Client: The target is a cupin domain-containing protein from Actinomycetes: MTSDQTQPTTAERYRVSSDAVAPDGNLLAEDGWIDMEVRWLITADSVGARQTVVGRTVLQPGSKHDIHRHPHAEEWEYVVSGTAVKHVGPDSVRLKAGDVVFVPANVFHGLENASTTEPVVTIWGYSGAATLDAAGYELPSEEHA

The starting minibinder is: MKKLIEYLNEEIQKAFKKLGLDYYGVSPPKHLNKKEAKVVYKLYKLYYKAYKELKKEIKETGDDSVESKWLARYYKEMYKWFRNQYKKYLKQ

Modelled complex:
């Protein structure tokens, strides 16, 4: 990605500032990405990761990531600010700033903003994959997708 | 939590165990034999009943929580999914 004339130091090559990454404009509501602001920070394409993804999400009131699963990766999600309801299979748990939740691979899950007035900001990741395609992305009803 | 729904969840977990499946990560065997297909059909019926009972409870109590709406959606998607797996078995 960089030219030979502009090679960064090792540490700079691996640093990603979220403000420098544009939100992903290709995520569709019909695939469960309901008015989400998603930034892909650590991936194979950004830093050459092989086993990890790190992303940042902002959900406004009323926004959510609807039911889906990643067959090939575990997920963790940490609340930076605001409040959320995390769904893991049939279970739900309310999260506040400083909480982290784990999602086993191949488990249907989702996330909703718990506030009617404030956004929720999360940092999250996949373990075992370095892209969404590698982690896999499945809806419970493929016939409607 | 209502006792009938707790009972149904216990039966669902037993059925997953019979299939050798993880309760949270749902993937049936690629090719169901007759014995497995009976358990898959039972899972469809159990999730359907859990869905109907939860919807009834939500209506009766006026429960408007995000948690109950999600659980109803989850039960609905699960009974549809297992019903479809059984239909695929019947077509082979």
């Amino acid at each position: 990605m960089t030219s030979d004339q502009t090679q960064p130091t090792t540490a700079e090559r691996y640093r990603v500032s979220s403000d420098a990454v544009a939100p992903d404009g290709n995520l569709l509501a019909e695939d469960g990405w309901i008015d989400m602001e998603v930034r892909w920070l650590i991936t194979a394409d950004s830093v050459g990761a092989r086993q990890t993804v790190v992303g940042r999400t902002v959900l406004q009131p009323g926004s959510k990531h609807d039911i889906h699963r990643h067959p090939h990766a575990e997920e963790w999600e940490y609340v930076v600010s605001g409040t959320a309801v995390k769904h893991v299979g049939p279970d739900s748990v309310r999260l506040k700033a400083g909480d982290v939740v784990f999602v086993p691979a191949n488990v249907f899950h989702g996330l909703e903003n718990a506030s009617t007035t404030e956004p929720v900001v999360t940092i999250w990741g996949y373990s075992g994959a370095a892209t969404l395609d590698a982690a896999g992305y499945e809806l419970p009803s493929e016939e409607h997708a | 939590m209502k006792k009938l729904i707790e009972y149904l969840n216990e039966e669902i977990q037993k059925a997953f165990k019979k299939l050798g499946l993880d309760y949270y990560g749902v993937s049936p065997p690629k090719h169901l034999n007759k014995k497995e297909a009976k358990v898959v059909y039972k899972l469809y019926k159990l999730y359907y009943k859990a869905y109907k009972e939860l919807k009834k409870e939500i209506k009766e109590t006026g429960d408007d929580s995000v948690e109950s709406k999600w659980l109803a959606r989850y039960y609905k998607e699960m009974y549809k999914w297992f019903r479809n797996q059984y239909k695929k078995y019947l077509k082979q």

Consultant: Every structure and binding effect discussed here is a computed prediction, not a measurement.

Client: In the first round, is p.Ser27Arg/p.Arg73Met/p.Tyr74Phe predicted to improve binding?

Consultant: No, predicted binding gets much worse. The binder's loop residue 27 loses its hydrogen bond to target Asn106. On binder helix 3, Met73 trades a salt bridge with target Asp66 for packing on target Ile67, while Phe74 keeps tyrosine's contacts. The lost polar pairings are plausible culprits.

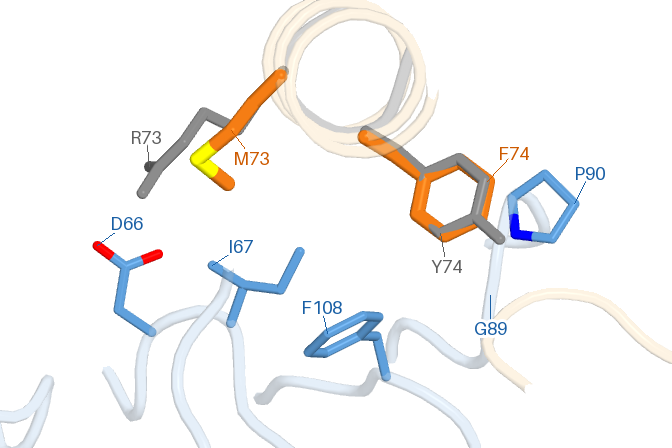
Close-up of p.Tyr74Phe and p.Arg73Met by target Asp66, Ile67, Gly89 and Pro90, with old side chains gray, new ones orange and target residues blue. Dashes in these pictures mark polar contacts in a single prediction; the description keeps to bonds found in a majority of the models.

Client: True or false: p.Glu67Asp/p.Leu71Phe strengthens modelled binding.

Consultant: False; modelled binding gets far weaker. On helix 3, the shorter Asp67 keeps the salt bridge to target Arg94 but no longer reaches target Ser92. Phe71 meets target Pro90 as leucine does. Either reduced reach or added bulk could be responsible.

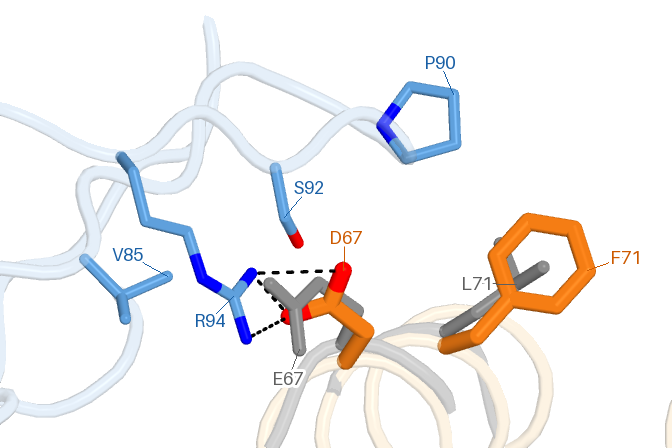
Close-up of p.Glu67Asp/p.Leu71Phe by target Pro90, Ser92 and Arg94.

Client: What does p.Glu67Asp/p.Leu71Phe/p.Glu77Lys do to predicted affinity?

Consultant: It lowers the prediction sharply. Glu77 packs against target Pro140 in the running best, but this variant has no reliable placement, so lysine's contacts are unknown. The other two replacements already fare badly without it.

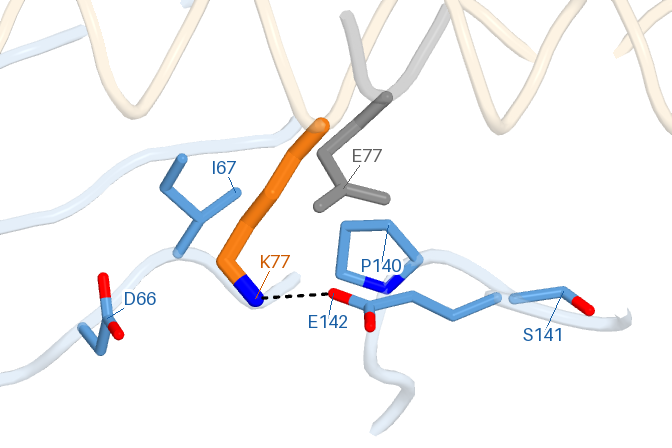
Close-up of p.Glu77Lys by target Ile67 and Pro140.

Client: Is p.Tyr23Val/p.Gly25His/p.Trp81Met a predicted upgrade?

Consultant: Yes, a predicted upgrade, and all three replacements enter the running best. In the binder's loop, His25 rests on target Val107, which glycine only grazes, though Val23 eases off target Pro90. On helix 3, flexible Met81 packs against target Phe108, whereas tryptophan only brushes target Pro140. Better coverage of these nonpolar side chains may explain the joint gain.

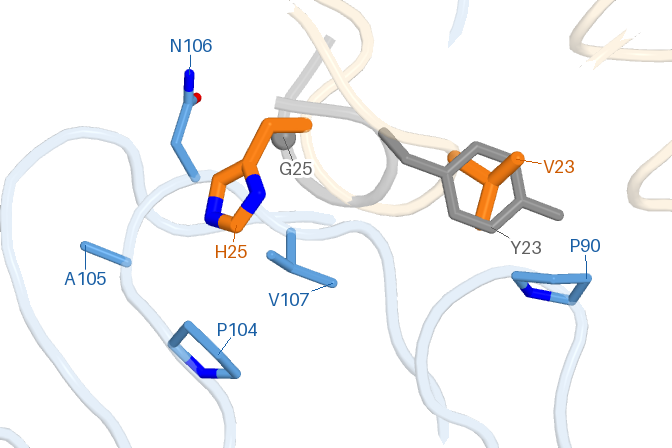
Close-up of p.Gly25His and p.Tyr23Val by target Pro90 and Val107.

Client: Does p.Tyr24Trp/p.Glu67Gln/p.Glu77Leu weaken the modelled interaction?

Consultant: Yes, greatly, in the prediction. The binder's Tyr24 lies along target Val88 to Asp91, hydrogen-bonding to that aspartate, and touches target Val107. Tryptophan retains only the valines. Neutral Gln67 forfeits the salt bridge to target Arg94, and Leu77 shifts from target Ile67 toward Phe108. The extra nonpolar bulk apparently cannot repay the lost polar bonds.

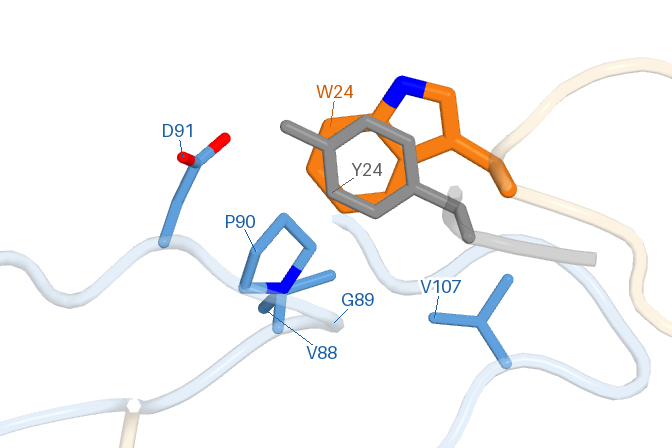
Close-up of p.Tyr24Trp by target Val88, Pro90, Asp91 and Val107.

Client: Describe the change in predicted affinity from p.His25Met/p.Ser27Trp.

Consultant: Predicted affinity falls steeply. Met25 hardly reaches target Val107, and Trp27 finds no lasting partner in place of serine's hydrogen bonds to target Arg69 and Asn106. A small hydroxyl seems better suited to this polar spot.

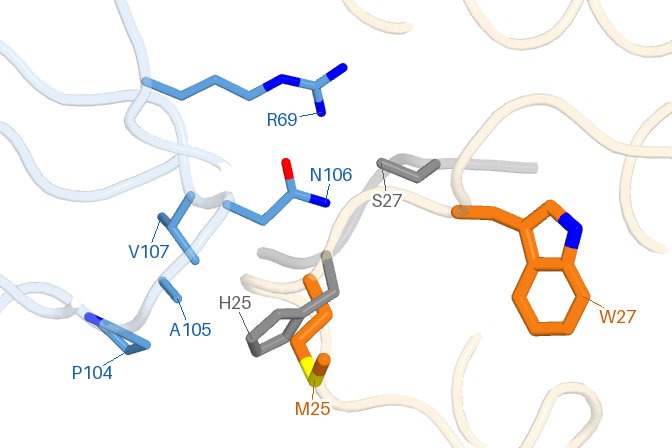
Close-up of p.His25Met/p.Ser27Trp by target Arg69, Asn106 and Val107.

Client: Is p.Glu67Arg/p.Tyr74Arg/p.Asn84His predicted to improve binding?

Consultant: No, the prediction is far worse, with no trustworthy binding geometry. Arg67 would put a positive charge by target Arg94, which may repel it. The binder also gives up Tyr74's ring against target Gly89 and Pro90, and Asn84, which hydrogen-bonds to target Ser141.

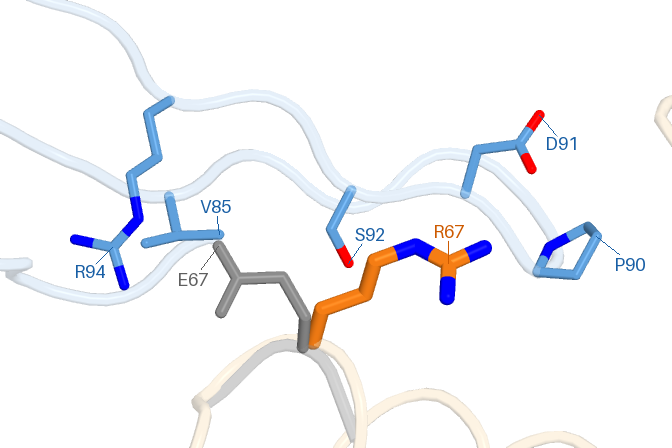
Close-up of p.Glu67Arg, laid onto the earlier design's pose, by target Ser92 and Arg94.

Client: True or false: p.Val26Met/p.Tyr74Thr/p.Asn84Gln strengthens modelled binding.

Consultant: False; modelled binding weakens greatly. Met26 abandons valine's packing on target Phe108, Thr74 keeps target Pro90 but loses Gly89, and Gln84 drops the hydrogen bond to target Ser141. Threonine is probably too small to cover that loop like a ring, though all three losses could count.

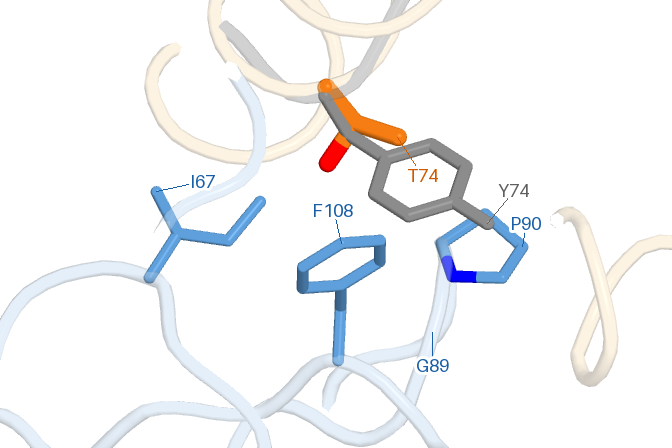
Close-up of p.Tyr74Thr by target Gly89 and Pro90.

Client: What does p.Tyr74Phe/p.Glu77Asp/p.Met81Leu do to predicted affinity?

Consultant: Nothing meaningful; predicted affinity holds steady, and the running best stays. Phe74 still covers target Gly89 and Pro90, Leu81 still meets target Phe108, and Asp77 keeps target Pro140 while losing Ile67. Tyr74's hydroxyl looks dispensable, which points to positions 27 or 73 for the first round's loss.

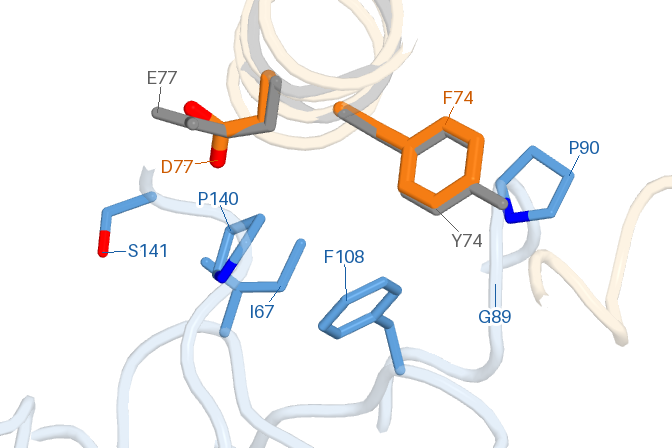
Close-up of p.Tyr74Phe and p.Glu77Asp by target Gly89, Pro90 and Pro140.

Client: Is p.Glu67Trp/p.Asn84Lys a predicted upgrade?

Consultant: No, a large predicted downgrade. Trp67 spreads over target Val85, Ser92 and Arg94 but cannot form a salt bridge. Lys84 loses asparagine's hydrogen bond to target Ser141 and its packing on Glu143. Broader contact seems a poor substitute for paired polar groups.

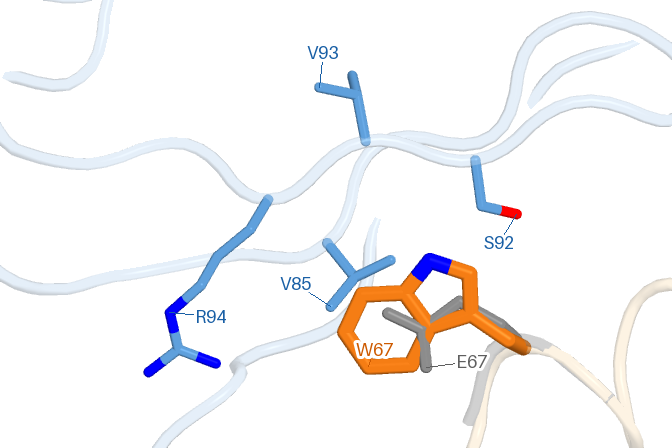
Close-up of p.Glu67Trp by target Val85, Ser92 and Arg94.

Client: Does p.Leu71Ile/p.Glu77Gln weaken the modelled interaction?

Consultant: No, the modelled interaction is essentially unaffected, and neither replacement is kept. Ile71 draws back from target Pro90, while the binder's Val23 moves onto it. Gln77 touches target Ile67 and Pro140 just as glutamate does, suggesting that its negative charge is unnecessary.

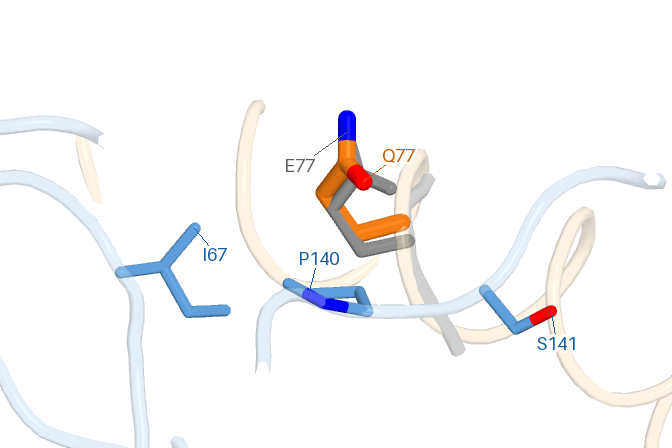
Close-up of p.Glu77Gln by target Ile67 and Pro140.

Client: Describe the change in predicted affinity from p.Glu67Leu/p.Leu71Val.

Consultant: Predicted affinity drops a long way. Leu67 still touches target Ser92 but has no charge for Arg94, and Val71 only skims target Pro90. Since Ile71 loosens that contact with little apparent cost, the missing salt bridge is the likelier cause.

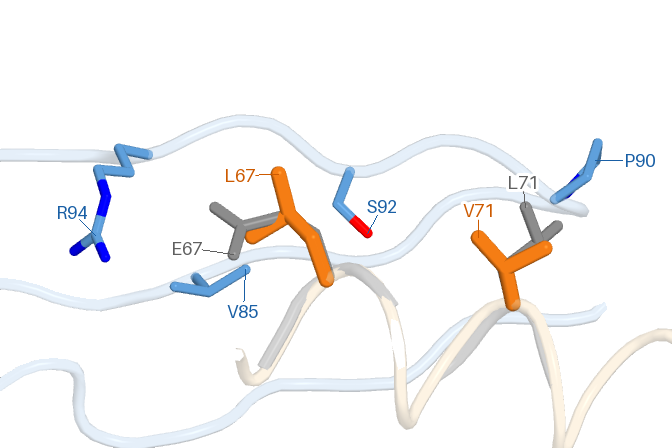
Close-up of p.Glu67Leu/p.Leu71Val by target Pro90, Ser92 and Arg94.

Client: Is p.Tyr74Glu/p.Lys80Arg predicted to improve binding?

Consultant: No, predicted binding is much worse, although Arg80, on helix 3, gains a salt bridge to target Glu143. Glu74 still touches target Gly89 and Pro90, but a charge probably suits that nonpolar surface poorly. The binder's Tyr24 and His25 also lose their hold on target Val107.

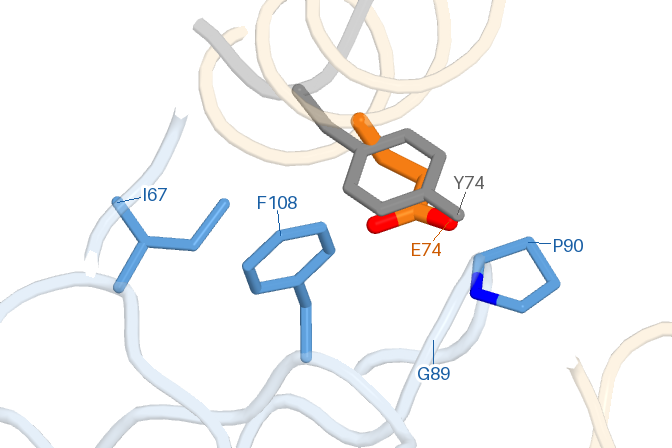
Close-up of p.Tyr74Glu by target Gly89, Pro90 and Phe108.

Client: True or false: p.His25Ile/p.Ser27Tyr/p.Lys80Ser strengthens modelled binding.

Consultant: False; modelled binding is far weaker. Ile25 moves from target Val107 to Pro104. Tyr27 packs on target Ala105 and Asn106, trading serine's hydrogen bonds for one to Ala105's backbone. Position 80 makes little contact either way. The binder's loop seems displaced, since Val26 also leaves target Phe108.

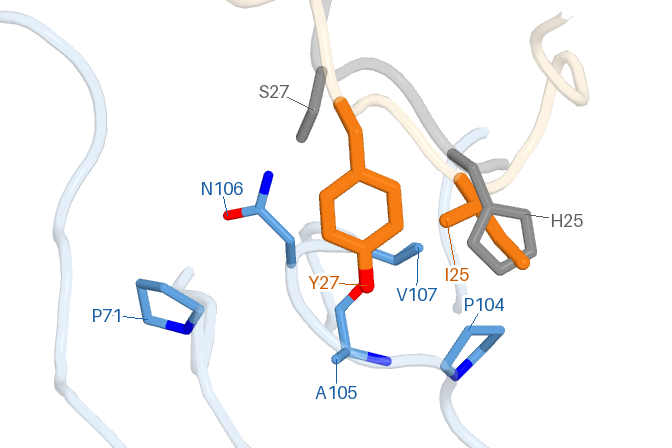
Close-up of p.Ser27Tyr and p.His25Ile, with the old binder laid onto the new pose, by target Pro104, Ala105, Asn106 and Val107.

Client: What does p.Val66Ile/p.Glu77Ala do to predicted affinity?

Consultant: It raises predicted affinity, so both replacements join the running best. On helix 3, Ile66 meets the same target strand residues as valine, Val85 and Glu112, perhaps more snugly. Ala77 keeps target Pro140 while losing Ile67, and the binder's Glu67 now also reaches target Val85. Alanine's preference for helices may help, but neither replacement can be credited alone.

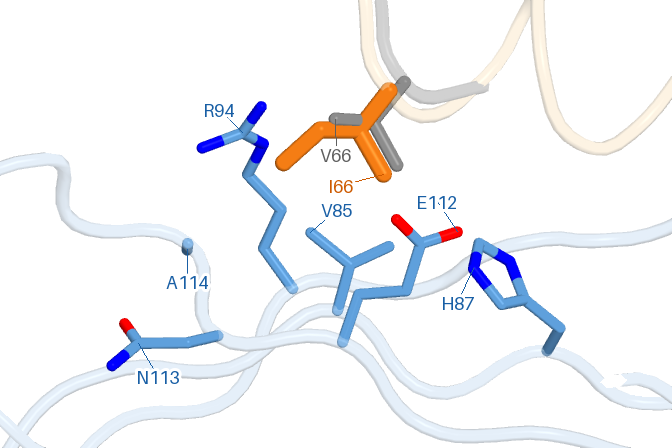
Close-up of p.Val66Ile by target Val85 and Glu112.

Client: Is p.Lys30Phe/p.Ile66Tyr a predicted upgrade?

Consultant: No, a severe predicted downgrade. Loop position 30 has no stable target partner before or after. Tyr66 keeps isoleucine's contacts and adds a hydrogen bond to the backbone of target Asn113. Its bulk may shift the binder, as Glu67 leaves target Val85 and Val26 leaves target Phe108.

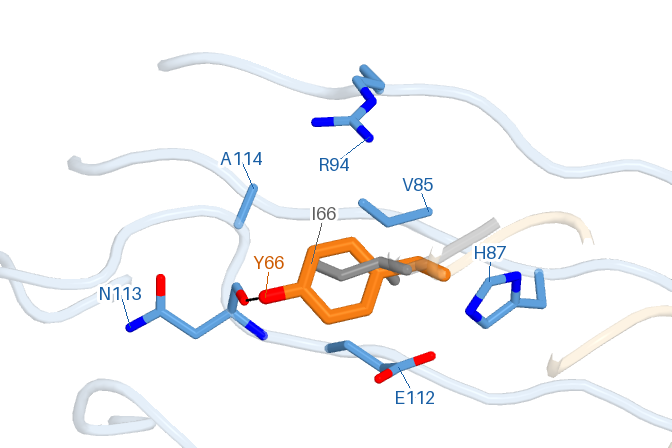
Close-up of p.Ile66Tyr by target Val85, Glu112 and Asn113.

Client: Does p.Met78Gln/p.Lys88Arg weaken the modelled interaction?

Consultant: Yes, the modelled interaction weakens greatly. On helix 3, polar Gln78 mostly gives up methionine's packing on target Phe108, and Arg88 loses a faint contact with target His144. Other binder residues close on Phe108, but Tyr24 loses packing on target Gly89, Asp91 and Val107. That phenylalanine probably prefers a nonpolar partner at 78.

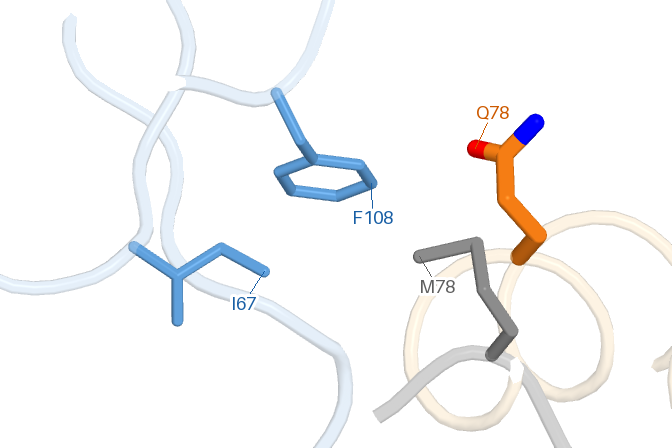
Close-up of p.Met78Gln by target Ile67 and Phe108.

Client: Which design is best overall?

Consultant: The one carrying p.Tyr23Val/p.Gly25His/p.Val66Ile/p.Glu77Ala/p.Trp81Met, with a confidently modelled interface and far better predicted binding than the start: MKKLIEYLNEEIQKAFKKLGLDVYHVSPPKHLNKKEAKVVYKLYKLYYKAYKELKKEIKETGDDSIESKWLARYYKAMYKMFRNQYKKYLKQ

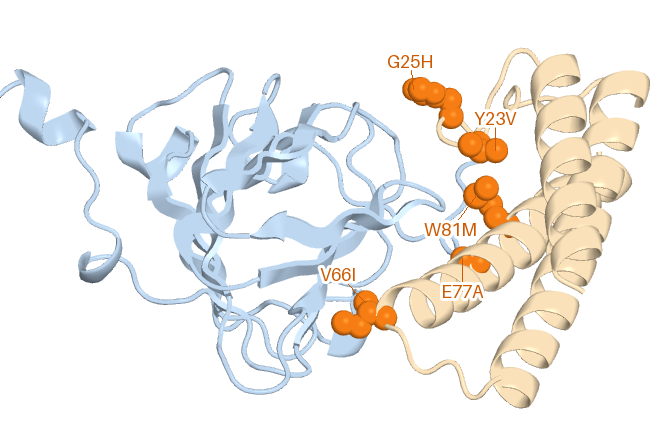
The whole final complex, target pale blue and binder pale orange, with side chains that differ from the start as orange spheres.

Client: What does this target want from a binder?

Consultant: The predictions favor nonpolar packing flanked by specific polar pairs, though replacements come in groups, so individual roles are inferred. On helix 3, Trp70, never replaced, lies against target Ile67, His87, His109 and Gly110 and hydrogen-bonds to Gly89's backbone. The binder does best with an aromatic ring at 74 and leucine or isoleucine at 71 by target Pro90, nonpolar chains at 78 and 81 for target Phe108, isoleucine at 66 and alanine at 77. Glu67 and Arg73 supply charges for target Arg94 and Asp66, and Asn84 sits by target Glu143.

In the binder's loop, the predictions favor Tyr24 for target Asp91, His25 near target Val107, Val26 for target Phe108 and small Ser27 for target Arg69. They argue against bulky residues at 27 or 66, small or charged ones at 74, a polar one at 78, and shortening, neutralizing or reversing the charged side chain at 67.